Tuning a helical minibinder against an Opitutae L,D-transpeptidase

The target, an L,D-transpeptidase from Opitutae or possibly one domain of it: MERASALGIKPTNDRLVASIASQRLLWFSGDRLLRTLVMSTGRNPPSCREGSEGTPTGLHRAADRIGRDQPAGMVFTSRLPQGRCWPEFPSKEQAGNLITTRIIRLRGLEPGHNAGPGVDTYDRYVYIHGTNHPDRLGRPQSAGCLLLGDDDLIELFDRLEDGALVWITPD

The starting binder, 72 residues long: SLEEIVEILKEILKILRKEQKILDKILEKDKNLSAEEEKTIVEILAELQFMSGYVFEIKQEIQEIIKKKKKQ

Predicted structure:
Amino acid sequence: MERASALGIKPTNDRLVASIASQRLLWFSGDRLLRTLVMSTGRNPPSCREGSEGTPTGLHRAADRIGRDQPAGMVFTSRLPQGRCWPEFPSKEQAGNLITTRIIRLRGLEPGHNAGPGVDTYDRYVYIHGTNHPDRLGRPQSAGCLLLGDDDLIELFDRLEDGALVWITPD
Amino acid sequence: SLEEIVEILKEILKILRKEQKILDKILEKDKNLSAEEEKTIVEILAELQFMSGYVFEIKQEIQEIIKKKKKQ
Repeated sequence: MERASALGIKPTNDRLVASIASQRLLWFSGDRLLRTLVMSTGRNPPSCREGSEGTPTGLHRAADRIGRDQPAGMVFTSRLPQGRCWPEFPSKEQAGNLITTRIIRLRGLEPGHNAGPGVDTYDRYVYIHGTNHPDRLGRPQSAGCLLLGDDDLIELFDRLEDGALVWITPD
Repeated sequence: SLEEIVEILKEILKILRKEQKILDKILEKDKNLSAEEEKTIVEILAELQFMSGYVFEIKQEIQEIIKKKKKQ
């Protein structure tokens, strides 16, 4: 992790590399690639700016984990489970993107780029979370968050070390 | 024009999402909220989220119409 060293940040054993261009999330343990996960990112061009609806780039940390032990498909509002899974909602309420299954909130580690006023990944509420449109995975579709399929997300949520580094690149 | 409608929908989305962010910050940071106040704010946020979804999908539909016309 050349970027982590340049910022004086200790590498974590588990690390994630999110490739916006490929719509894939790579999960490393040490130098070994454990998984390549199908992912969706923001529909708008990558951006760290608040209000851009783009996926922020650069070095992040997996911070808050919310939704442990919830069933797959559980819908969240403001990090609170609503008590119903997304297929139980009226079809009209399923039209937009819902936050489902698990939430891993991201925190930017690069002051002035993805951390700080106007460009703060954490304050923008950017997550890794599930989707109520799994047929759209692998293509940009969100307002900036990283979307995964339920099985991949649950495995990642359960096994990723606390504070694992997450590198998000436009490439 | 269809382009004018798209711009209006973009502005509506900005407003809805701004309201969501303000309320979400209140839930996260205001320690003086009663249980009833929190419940009400969560319900409002859920409604704003659904409204944002509707508006976004309408915008996408109109943009597809515009995109088709440009290729003709």

The site is mostly loops. On the target, one runs from F76 to Q82, another holds E50 to E53, and others supply R43, F89, N97, L98, Y125 and A143. K92, E93, A95, D123 and R124 are helical, and R105 lies on a strand. All structures and outcomes here come from computation, with no experimental measurement behind them.

Each design is built on the current lead and compared with it. The starting binder fills that role first, and it has no reliably predicted position on the target, so its residues have no contacts to describe.

We begin with D to N at position 24 in the binder's first helix, plus F to D at 56 and E to D at 57 in its second. The design ranks about level with the start and is not kept. Its placement is still uncertain, so this says little about the individual side chains.

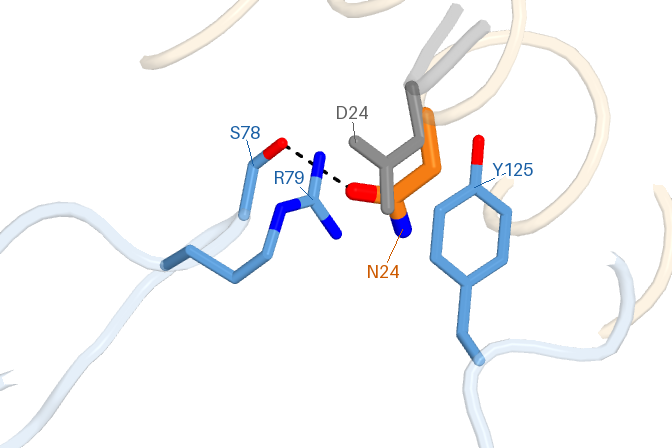
D to N at binder position 24 with target S78, R79 and Y125, showing the old side chain in gray, the new one in orange and the target residues in blue. Here and below, any dashes link polar atoms that lie close in one sampled model; the description keeps to bonds found in a majority of the models.

Next come D to E at position 24, Y to H at 54 and E to H at 57. This is a poorer predicted binder. It trades away a large aromatic ring and an acid on the second helix, but without a dependable pose there are no contacts to explain the drop.

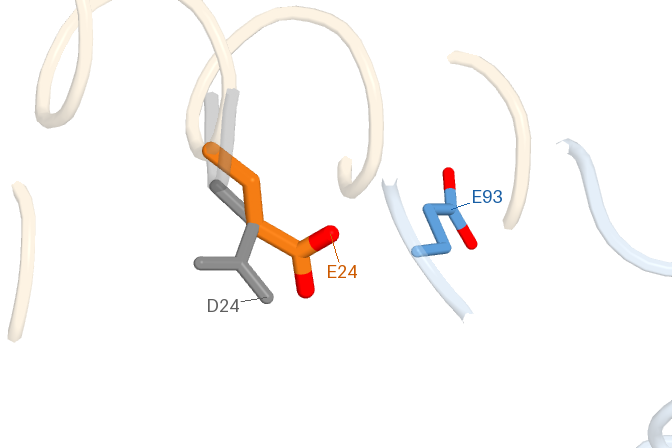
D to E at binder position 24 with target E93, the old binder overlaid on the new pose.

Another design combines D to I at position 24 with V to S at 42 and G to N at 53, making one first-helix position greasy and two second-helix positions more polar. It comes out behind in the prediction, again without settling on the target.

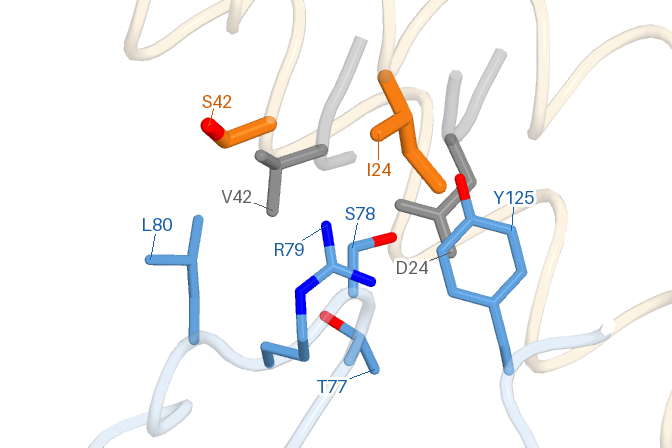
D to I at binder position 24 and V to S at 42, with target T77, S78, R79, L80 and Y125.

E to A at position 28 shortens a first-helix side chain, while A to L at 46 and G to K at 53 add bulk to the second helix. The result ranks worse. No trustworthy binding mode emerges, so the cause stays open.

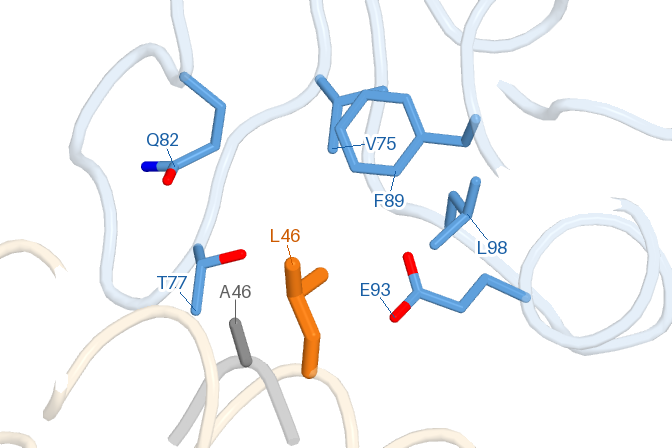
A to L at binder position 46, with target V75, T77, Q82, F89, E93 and L98.

Q to E at position 49 and E to D at 57 give the second helix an extra acid and shorten an existing one. This design falls behind the start in the prediction and remains unplaced.

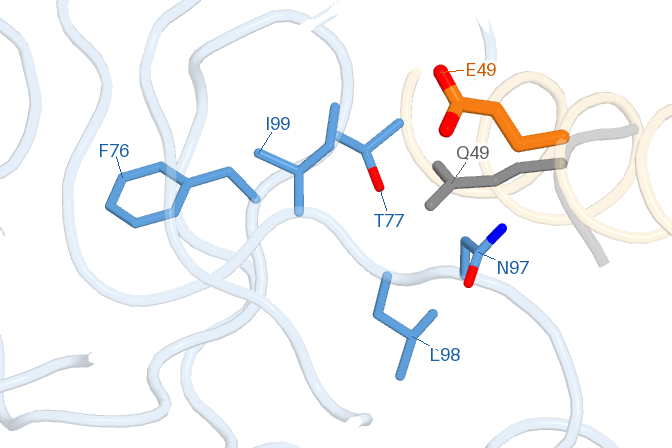
Q to E at binder position 49, with target F76, T77, N97, L98 and I99.

Now take K to I at position 21, A to Q at 46 and F to N at 56, still on the unplaced starting binder. This is a better predicted binder and becomes the current lead. It has a defined pose, in which binder Q46 hydrogen bonds to target T77 and Q82, I21 grazes target Y125, and N56 makes no consistent contact. Glutamine can reach polar partners that alanine cannot, which may help anchor the second helix, but the three substitutions cannot be separated.

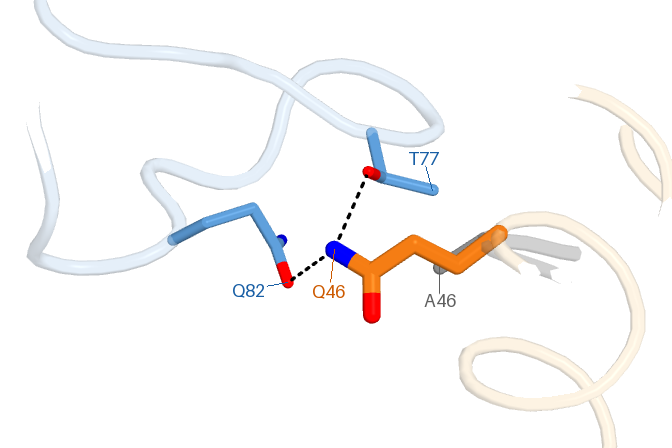
A to Q at binder position 46, with target T77 and Q82.

L to V at position 45 is tried alone. The leucine, in the second helix, rests against target T77 and S78. With valine the design ranks better, and it is carried forward. V45 keeps only the T77 contact, while a backbone hydrogen bond appears between binder D24 and target Y125. The shorter side chain probably lets the binder sit closer to the loop, helping the other helix engage.

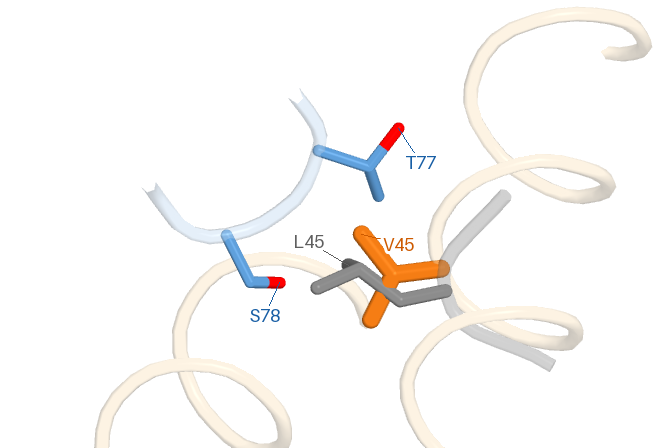
L to V at binder position 45, with target T77 and S78.

The next substitutions are K to P at position 25, L to M at 27 and E to R at 57. Binder K25 forms a salt bridge with target E50, and it both packs against Y125 and shares a backbone hydrogen bond with it. L27 brushes target S78, and E57 lies against A95. The design ranks far worse and loses its defined pose. Proline is the likeliest cause, since it removes the charge and lacks the backbone NH that a helix needs, though the other two may contribute.

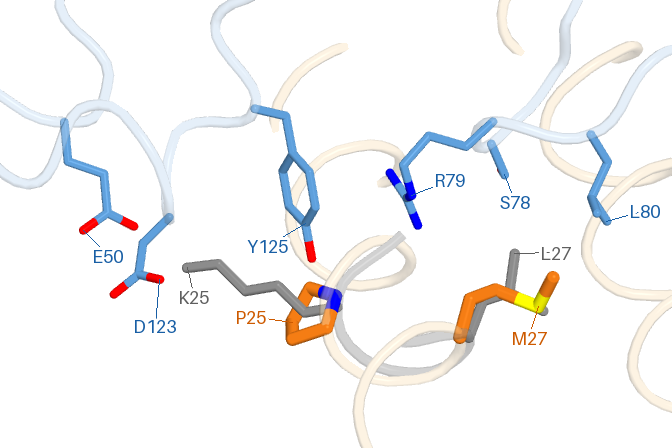
K to P at binder position 25 and L to M at 27, overlaid on the earlier pose with target E50, S78, R79, L80, D123 and Y125.

Then come R to N at position 17, V to R at 42 and F to L at 50. Binder R17 lightly touches target E53, R124 and A143, V42 sits against T77, and F50 packs with F89 and E93. This is a much poorer predicted binder, with no reliable placement. Arginine may be too large for the spot beside T77, and leucine may cover F89 less well than a ring does, but any of the three could be responsible.

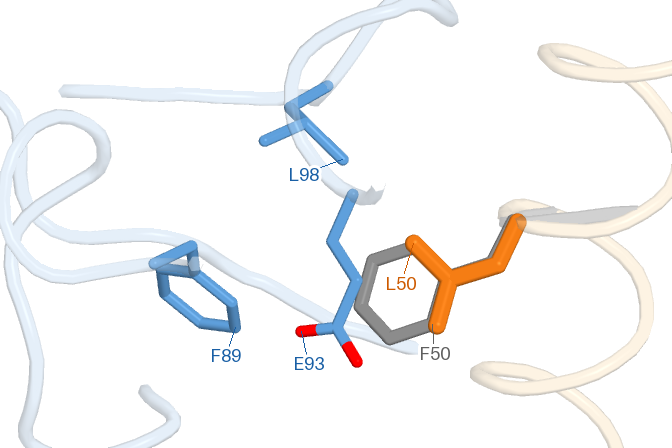
F to L at binder position 50, overlaid on the earlier pose with target F89, E93 and L98.

On the first helix, try K to Q at position 18, D to N at 24 and K to R at 25. Binder K18 has no regular partner. D24 hydrogen bonds to target S78, packs against S78 and Y125, has the backbone bond with Y125 and forms a salt bridge with R79. K25 holds target E50 and Y125 as before. The design comes out ahead in the prediction and is the new current lead.

Q18 now hydrogen bonds to and packs against target E50. N24 gives up the R79 salt bridge but keeps the rest. R25 retains the lysine's contacts and adds a hydrogen bond to the backbone of target D123, as its broad guanidinium group is well suited to do. Binder I21 also settles against E50 and Y125, and E28 against R79. The gain plausibly comes from this whole network tightening.

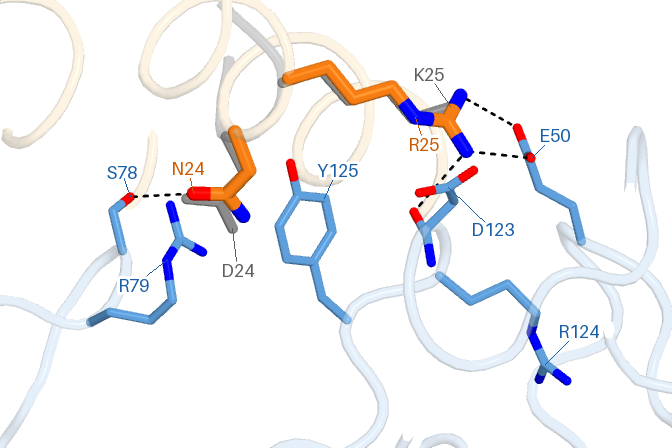
D to N at binder position 24 and K to R at 25, with target E50, S78, R79, D123, R124 and Y125.

R to Q at position 17 is next, on its own. In the current lead, the arginine leans on target E53. The design ranks far worse, and the prediction can no longer place it with confidence. Losing a positive charge beside an acidic loop could matter, but one packing contact is a thin explanation for so large a fall.

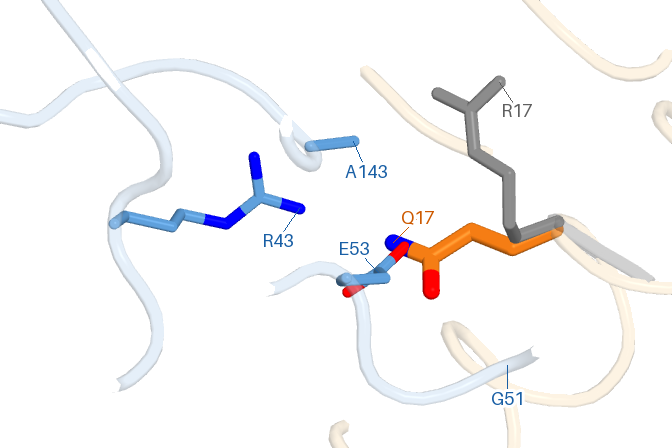
R to Q at binder position 17, overlaid on the earlier pose with target R43, G51, E53 and A143.

Back on the second helix, the substitutions are Q to L at position 49, N to D at 56 and E to W at 57. Binder Q49 hydrogen bonds to the backbone of target N97, N56 just reaches R43, and E57 rests on A95. The design comes out behind in the prediction. L49 packs against target L98 and D56 forms a salt bridge with R43, but W57 finds no stable partner. On the other helix, Q18 loses its hydrogen bond to target E50 and I21 its packing there. The binder may have shifted enough for those losses to outweigh the new contacts.

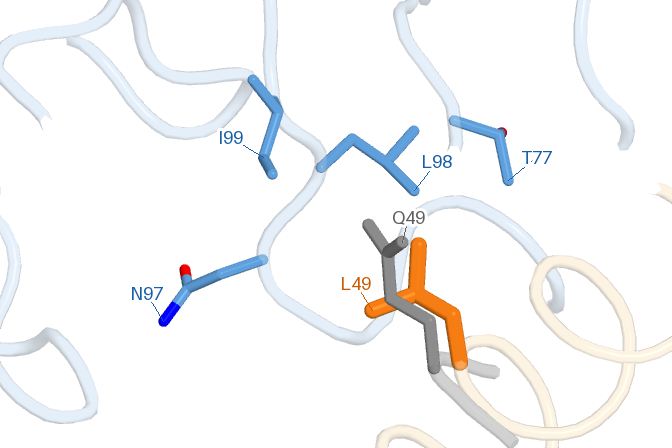
Q to L at binder position 49, with target T77, N97, L98 and I99.

R to L at position 17 is paired with F to L at 50. Binder R17 lies against target E53, and F50 now packs among F89, E93 and L98. This is a far poorer predicted binder, with no dependable pose. Both designs carrying L50 have fallen sharply, which suggests the ring matters, but both also replace R17, so the evidence is confounded.

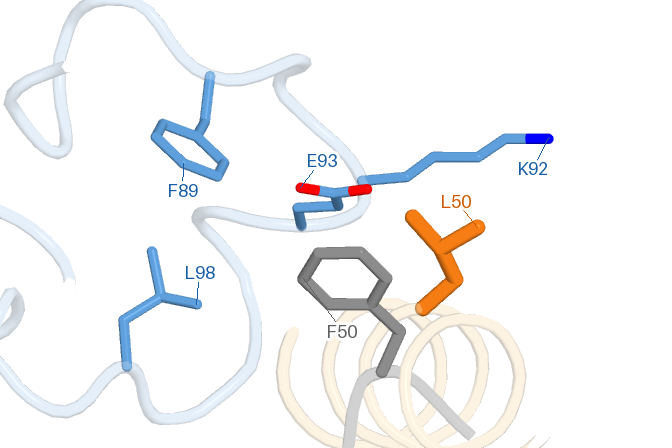
F to L at binder position 50, with target F89, K92, E93 and L98.

Another pair is R to Q at position 17 with E to D at 28, toward opposite ends of the first helix's contact face. R17 touches target E53. E28 forms salt bridges with target R79 and R105, packs against R79 and Y125, and hydrogen bonds to Y125. The design ranks better and takes over as the current lead.

Q17 stays against E53 and hydrogen bonds to the backbones of target E53 and A143. D28 loses R105 but keeps the R79 salt bridge and its hold on Y125. Binder I21 gains packing with target R124, and N56 with R43. Since Q17 alone fared so badly, D28 makes the difference in that background. Perhaps the shorter acid seats the helix so that glutamine can reach the target's backbone, though the contacts do not fully explain the reversal, and D28 is untested alone.

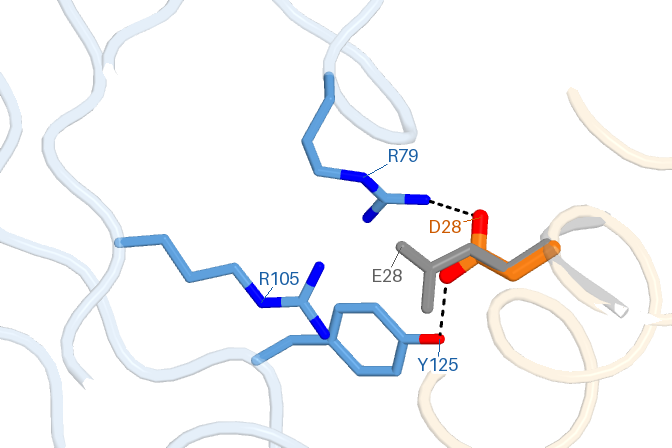
E to D at binder position 28, with target R79, R105 and Y125.

Q to E at position 49 is now combined with K to R at 67. Binder Q49 has its hydrogen bond to the backbone of target N97, while K67 has no lasting contact. The prediction puts the design about even with the current lead, which stays. E49 loses that bond and only skims target F76, T77 and I99, and R67 is as unengaged as the lysine.

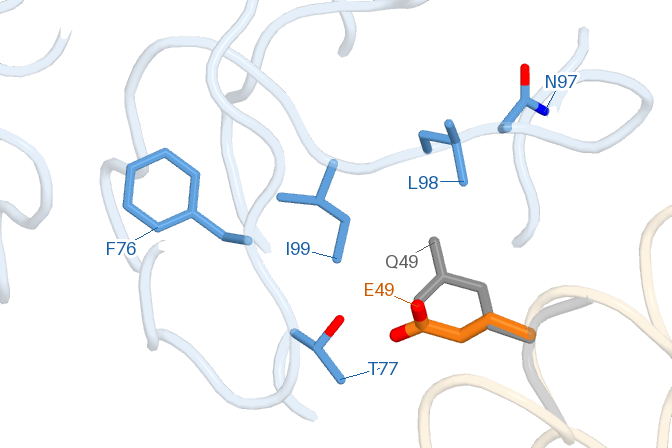
Q to E at binder position 49, with target F76, T77, N97, L98 and I99.

Q to E at position 49 is also tried alone, replacing the same amide that bonds to target N97. It ranks about the same and is not adopted. The glutamate again makes only glancing contact with F76, T77 and I99, so the N97 bond appears dispensable here, and the substitution at 67 seems not to have masked anything.

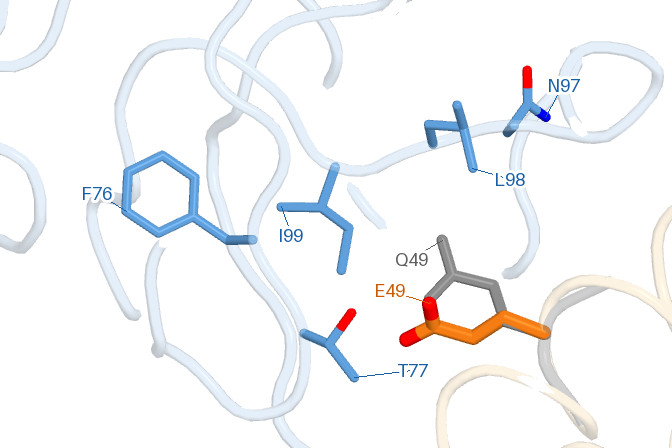
Q to E at binder position 49 as a single substitution, with target F76, T77, N97, L98 and I99.

The best design overall carries Q17, Q18, I21, N24, R25, D28, V45, Q46 and N56. It is a far better predicted binder than the start, with a confidently modelled interface.

Its sequence: SLEEIVEILKEILKILQQEQIILNRILDKDKNLSAEEEKTIVEIVQELQFMSGYVNEIKQEIQEIIKKKKKQ

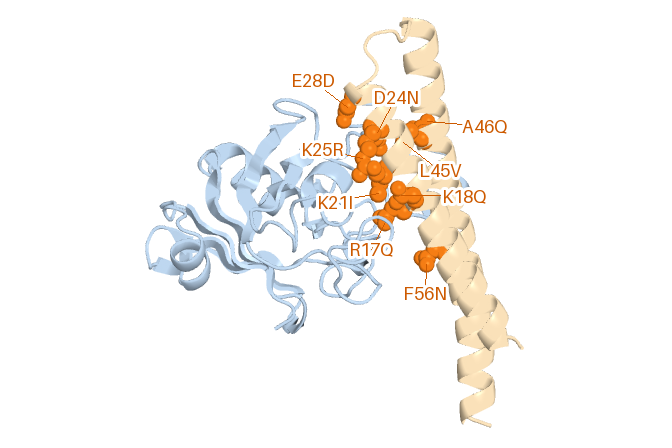
The final complex, with the target in pale blue, the binder in pale orange and the side chains that differ from the start as orange spheres.

The predictions favor a first helix that surrounds target Y125 and bridges the neighboring loops. That means a hydrophobic residue at binder position 21, an amide at 24 for target S78, a long positive side chain at 25 for E50 and the D123 backbone, and a short acid at 28 for R79. Glutamine at 18 adds to the hold on E50, and K14 rests on target G51 and S52. Glutamine at 17 suits the E53 and A143 backbones, but is favored only together with D28.

On the second helix, they favor compact valines at 42 and 45 and a hydrogen-bonding glutamine at 46, all against target T77. The best design also keeps aromatic rings at 50, against target F89, E93 and L98, and at 54, against K92, with an amide at 56 for R43. Position 49 accepts glutamine or glutamate. Binder K59 sits close to the like charge of target R43, a possible weakness that is untested.

The predictions argue against proline at 25, leucine at 45 and replacing R17 while E28 remains. Arginine at 42, leucine at 50 and large side chains at 57 are also suspect, though each appears only alongside other substitutions. A new salt bridge is no guarantee of a better predicted binder, particularly when the grip on target E50 loosens with it.